# Reading the interface between a minibinder and a Streptomyces phospholipase

Our target was a phospholipase from Streptomyces, or possibly one domain of it. The site was a surface of beta strands and adjoining loops, where hydrophobic side chains lay among charged ones.

Here is the target sequence: MHSHTTHPSTPGSVVLDIGETTAALIIHTAPEHEGLEIHVSPTHRPQQRTHAAVRPRHLADRTIHCVLIQPLPAGDYTVWKDDSTPHGTTTLTGGSVTEYQW

And here is the starting binder, 72 residues long: SEEIIRSVLSQIESILRKKGVSEDDIRSMLSIVRSDLIRILSRVKEERIIVEFLLKTRSGRPFVFEIRINLN

Backbone model:
């Protein structure tokens, strides 16, 4: 135990080098969607859903809102608006970050 | 604060070195992070924030860092 009791919070997360066969997906949203969980699935396996929540990303001069989902296998994905309604599709390339507009 | 910034930079640097990123790329990436983080911390007043950095080497190799900062 440290004698130093109130200082300073350790930054939390370590996150990944995107490998040659895996990808990341960034889904940009408007601020009012903060906290919304956005689901995606491989287009050929619509029942295989993964999700993450819209979070603020603080930039030097502004805050943007997005979902970050990683790692994902490369391939074609459906971005879902709700349980049964597609919002659109996108293709993820291994070793890359793909951006999608909500 | 300077302590938080130093901690974030040290953590990112350590990870990039373990991943084999060149010294030149590391220096460039850390310069960007330091500058942006100083401005973020001066503007944002929340006790707990999440910052995400998308950083790339000169060859385009991407790294995504999600940094949770507790200012209490």

Nothing here was measured at the bench; all structures and binding effects were computational predictions.

In the starting model, the binder's first helix and second strand lay along the target stretch from S9 to D17, while its second helix and first strand met the stretch from R55 to T63. Each design was made from the best one so far, which I'll call the parent. Mutations always refer to the binder, and I'll say so whenever a residue belongs to the target.

## The second strand and its neighbours

We began with V64I, on the second strand, where valine rested against target L68. Computed for this mutation: essentially unaltered binding, so the parent stayed. Isoleucine touched target L68 and V97, and its backbone hydrogen-bonded to that of target L16. There seemed to be room for an extra carbon, though it brought no clear benefit here.

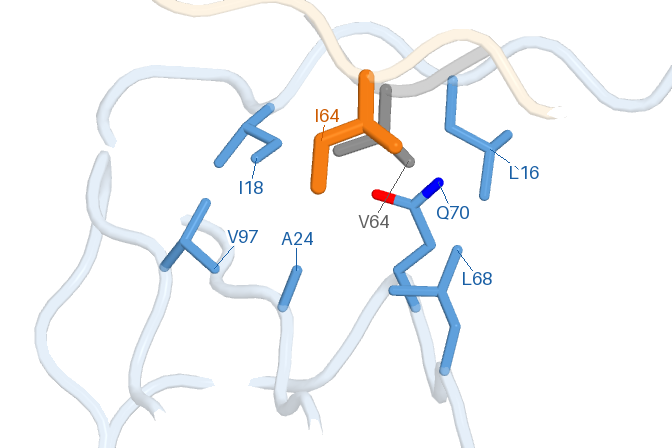
V64I, with the old side chain in gray, the new one in orange, and target residues including L16, L68 and V97 in blue. Throughout, dashed lines are the polar contacts of just the one model drawn; the text goes by what most predictions agree on, which may be fewer bonds.

Next came K19R in the first helix and P62H in the second strand. The lysine had leaned on target D17, and the proline on target I18 and V97. The pair probably made no difference to predicted binding, and was set aside. Arginine formed a salt bridge with target D17, while histidine exchanged the proline's packing for a hydrogen bond to the backbone of target G95. Gains and losses may have cancelled.

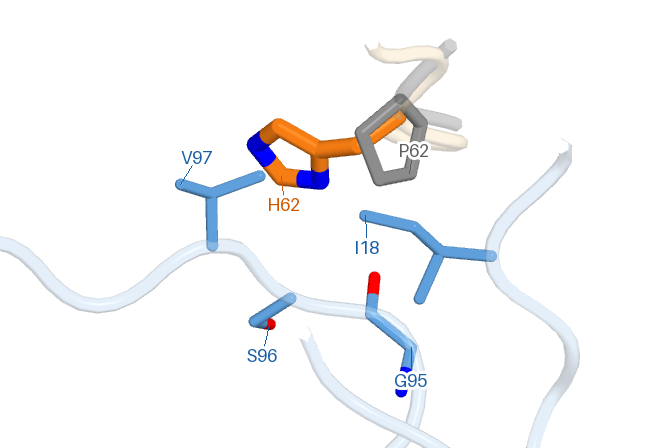
P62H beside target I18, G95, S96 and V97.

E66D shortened an acidic side chain on the second strand, one that had lain against target V15. In the model, this variant looked like a better binder than the parent, and it took over that role. Aspartate settled against target R57 and L68 and formed a salt bridge with the arginine. Since the charge was the same, the likely advantage was where the shorter side chain placed it.

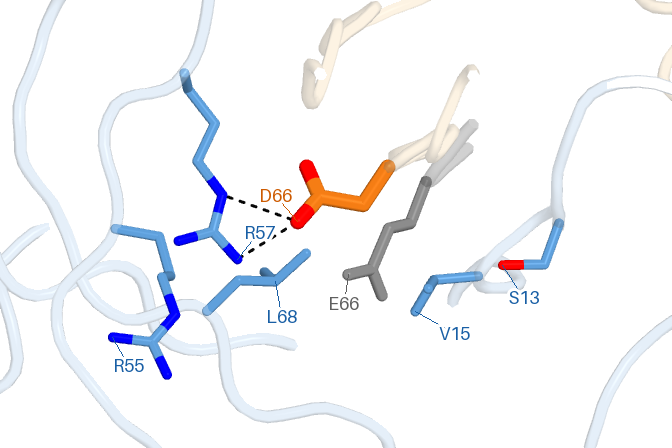
E66D among target V15, R55, R57 and L68.

Onto that parent went E52Y and V64I. On the first strand, E52 had a salt bridge to target R57 and a backbone hydrogen bond to target H58; V64 now touched target L68 and V97. In silico, the pair raised affinity by a large margin, and both were carried forward. Tyrosine kept the backbone bond and spread across target I26, R57 and L59, while isoleucine kept valine's partners. V64I alone had been neutral, which points toward the new packing at 52, but that comparison used an earlier parent, so the credit remains uncertain.

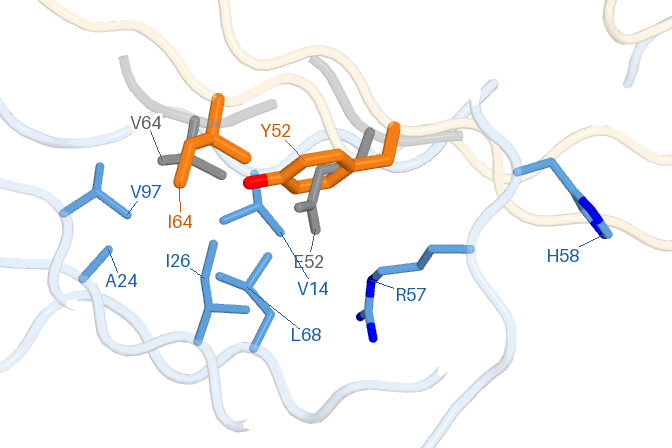
E52Y and V64I with target I26, R57, H58, L68 and V97.

## The first strand and second helix

I50V and L54I both altered the first strand. I50 had lain across target R55 and R57, its backbone paired with target H58, whereas L54 only grazed target V97. Basically, the pair pushed predicted binding downward, and was dropped. Valine kept the backbone pairing and target R57 but no longer reached target R55, and I54 just brushed target I26. Reduced packing at 50 is a plausible cause, although neither mutation was tried alone.

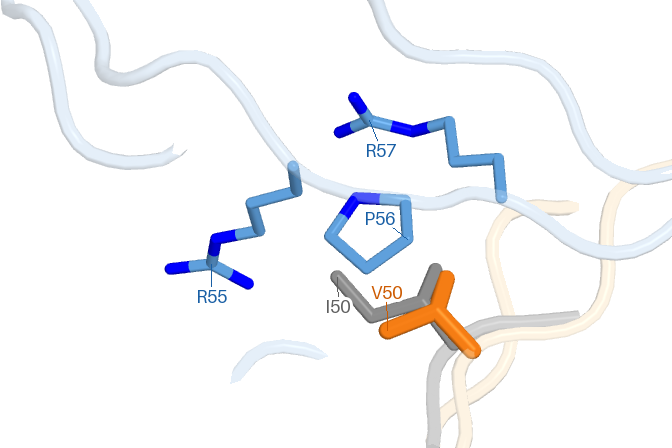
I50V against target R55, P56 and R57.

Then we had I40M with Y52F. From the second helix, I40 had covered target H58, L59 and A60, and Y52 had covered target I26, R57 and L59. With the parent as the baseline, computed affinity stayed about level, and the parent remained. Both replacements kept those partners, suggesting that the tyrosine's hydroxyl group was dispensable.

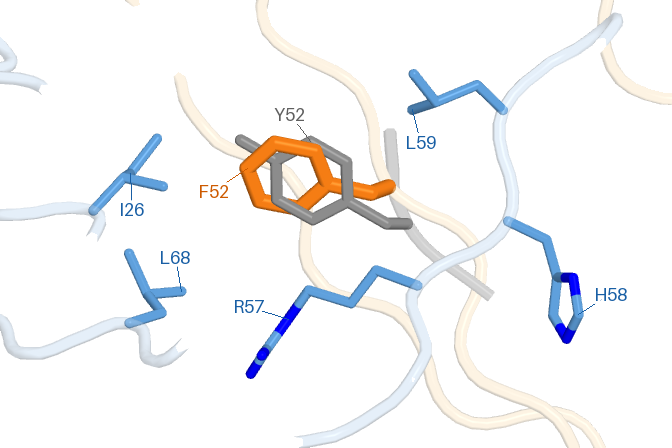
Y52F beside target I26, R57, H58 and L59.

I50D put an acid where isoleucine had contacted target R55 and R57. With it came N72S, at a chain end that had skimmed target H4 and T5. The calculation gave weaker binding, and neither was kept. Aspartate made a salt bridge to target R55 but gave up the packing on both arginines, and S72 remained peripheral. Arginine has a hydrocarbon stem as well as a charged tip, and covering those stems may have been worth more than pairing charges.

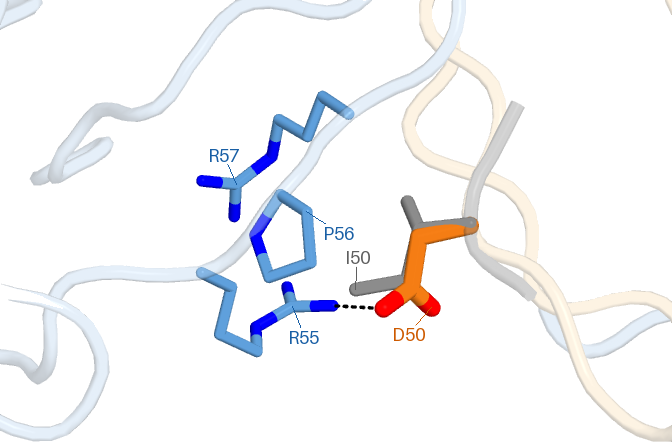
I50D facing target R55, P56 and R57.

Y52Q, on its own, replaced the ring lying on target I26, R57 and L59 with a polar amide. By prediction, it probably impaired binding, so tyrosine stayed. Glutamine held on to target R57, L59 and the backbone bond with target H58, but lost target I26. One reading is that this position preferred a hydrophobic side chain, since an amide pays a price for leaving water.

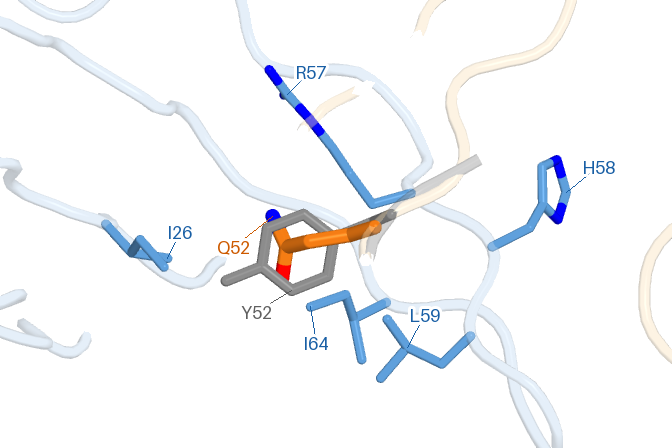
Y52Q near target I26, R57, H58 and L59.

The following design combined V44Y, at a loop residue touching target H58, with Y52L, at that same tyrosine over target I26, R57 and L59. As modelled, it looked like neither a better nor a worse binder than the parent, and was not adopted. Y44 added a hydrogen bond to target T63, and leucine's side chain met only target R57. The binder also shifted, and its R43 lost hydrogen bonds to the backbone of target L59 and R62, so the individual effects were hard to separate.

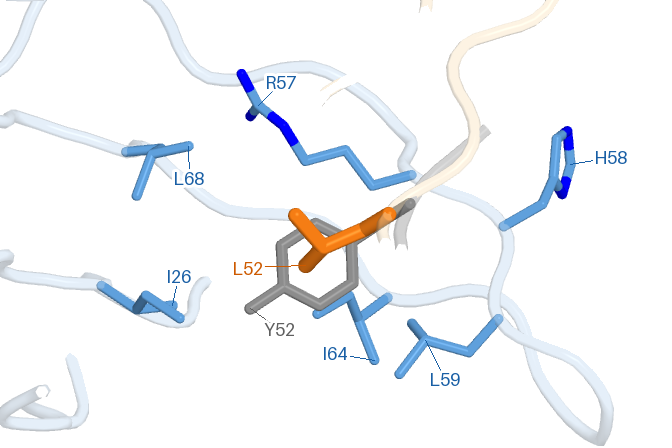
Y52L with target I26, R57, L59 and L68.

R43N was paired with I67F. From the second helix, R43 had hydrogen-bonded to the backbone of target L59, A60 and R62, and to target T63; on the second strand, I67 hardly reached target S13. In silico, the mutations lowered affinity, and were discarded. Phenylalanine did lean on target S13, but asparagine found no lasting partner. It was probably too short to replace arginine's network, though F67 may have contributed to the loss.

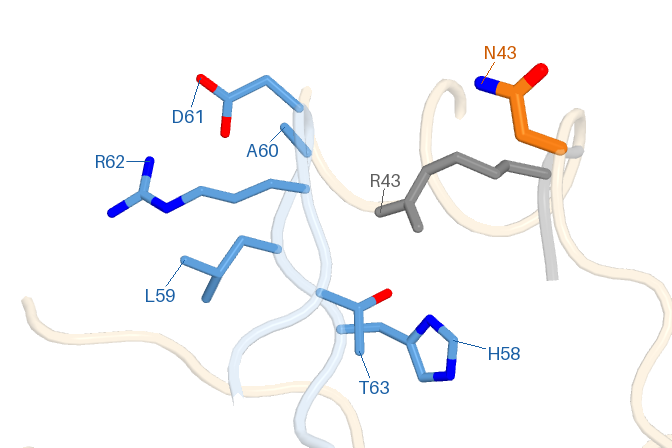
R43N beside the target segment from H58 to T63.

Y52L then returned alongside R39K. In the second helix, R39 had rested on target A60, and Y52 still spanned target I26, R57 and L59. Basically, this combination pushed predicted binding upward, and it became the parent. Lysine stayed on target A60, while leucine kept target R57 and the backbone bond to target H58. The contacts don't explain the gain, and neither mutation was isolated. Still, an aromatic ring at 52 and its contact with target I26 were apparently not required.

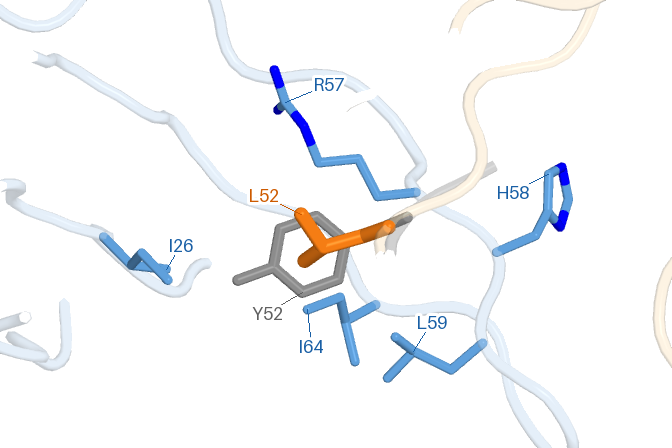
Y52L among target I26, R57, H58 and L59.

## Around target H58 and along both binder strands

Consider I49M with D66S. On the first strand, I49 had touched target H58; D66 had packed against target R57 and L68, with a salt bridge to the arginine. Taking the parent as the baseline, the pair lowered computed affinity, and was left behind. Methionine still met target H58, and serine retained backbone pairing with target V14, but its side chain offered target R57 only a hydrogen bond. Losing the charge and packing at 66 seems the likelier explanation.

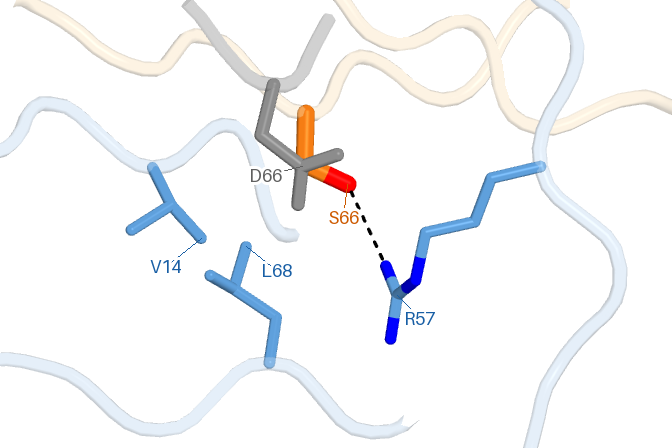
D66S with target V14, R57 and L68.

I50R and F65H changed a residue on each strand: the isoleucine over target R55 and R57, and the phenylalanine on target V15. Computed for this pair: far weaker binding, so the parent stood. The model could not place the binder reliably, leaving no new contacts to interpret. Repulsion between arginines, the loss of a hydrophobic side chain at 65, or both could have been responsible.

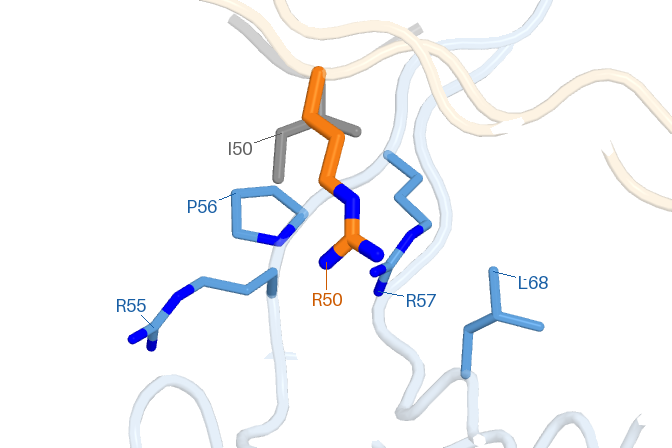
I50R laid onto the parent's pose, near target R55, P56, R57 and L68.

I49V trimmed one carbon from a side chain resting on target H58. It probably made no difference to modelled binding, and isoleucine was retained. Valine reached the same histidine, so the extra carbon apparently added little.

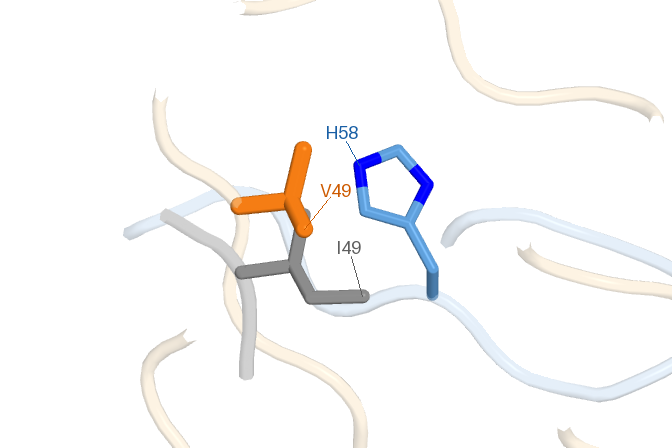
I49V next to target H58.

R48K came together with R68E. On the first strand, R48 had no persistent partner; on the second, R68 lay against target G12, backbone bonded to backbone. The variant looked no better and no worse than the parent in the prediction, and was not taken up. Lysine remained unengaged, and glutamate only skirted target S9, T10 and G12. Tolerance of a charge reversal suggests that this edge of the interface contributed little.

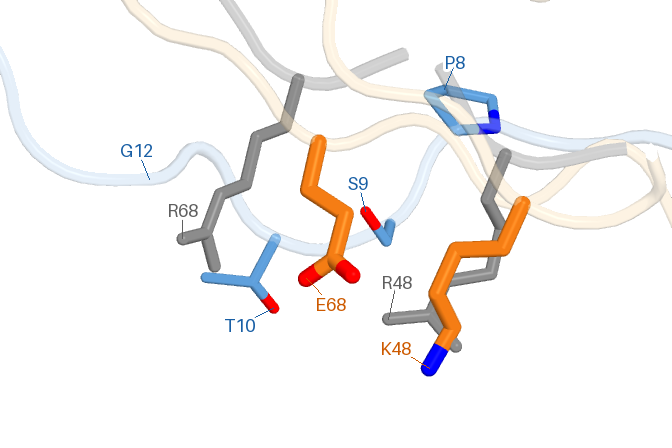
R68E and R48K, with target P8, S9, T10 and G12.

Another design joined I40V to L54H. I40 had contacted target H58, L59 and A60, while L54 made only glancing contact with target I26. In silico, affinity was about unchanged, and the parent was kept. Valine let go of target A60, histidine reached target V97, and binder R43 picked up contacts with target D61 and T63. These small adjustments may have balanced out.

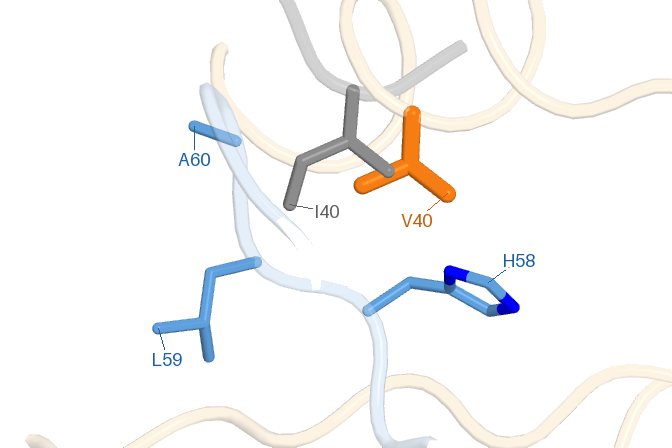
I40V against target H58, L59 and A60.

I50Y, alone, placed an aromatic ring where isoleucine had covered target R55 and R57. Put simply, it pushed expected binding downward, and was not kept. Tyrosine touched both arginines and preserved the backbone bond to target H58, so the contacts offer no explanation. Perhaps isoleucine's compact, branched shape fitted more comfortably.

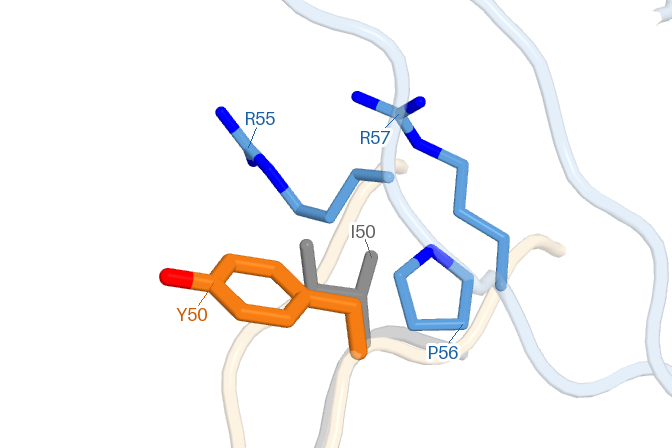
I50Y over target R55, P56 and R57.

I64H changed the second-strand residue nestled among target L16, L68 and V97, its backbone paired with target L16. Against the parent, it lowered predicted affinity sharply, and was rejected. Histidine kept target V97 and hydrogen-bonded to target Q70, but lost both leucines and the backbone pairing. A flat, polar ring probably suited this hydrophobic patch much less well than valine or isoleucine had.

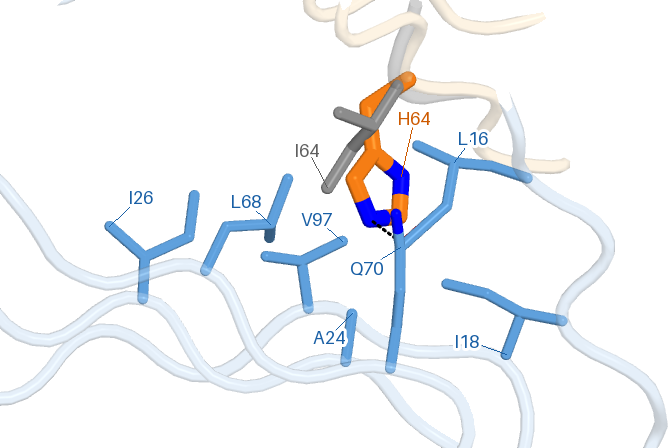
I64H among target L16, L68, Q70 and V97.

## The whole interface

The best design overall carried R39K, E52L, V64I and E66D. It was predicted to bind far better than the starting design, and its interface was modelled with confidence.

Here is its sequence: SEEIIRSVLSQIESILRKKGVSEDDIRSMLSIVRSDLIKILSRVKEERIIVLFLLKTRSGRPFIFDIRINLN

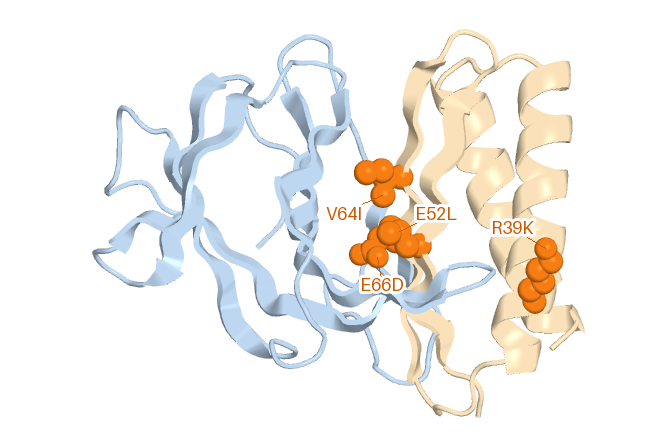
The final complex, with the target in pale blue, the binder in pale orange, and side chains that differ from the start as orange spheres.

So what did this target want? The predictions favored two binder strands joined to it by backbone hydrogen bonds: positions 50 and 52 with target H58, and positions 64 and 66 with target L16 and V14. On that frame, they favored isoleucine at 50, across target R55 and R57; a hydrophobic residue at 52, whether leucine or aromatic; a branched hydrophobe at 64; and aspartate at 66, paired with target R57. Arginine at 43, gripping the target's loop, and phenylalanine at 65, on target V15, also looked worth keeping, although that evidence came from paired mutations.

Positions 40, 48, 49 and 68 seemed more forgiving. The predictions disfavored glutamine at 52, histidine at 64, and every design that replaced isoleucine at 50. They also cautioned against counting on a new salt bridge or hydrogen bond to repay the hydrophobic packing given up to make it.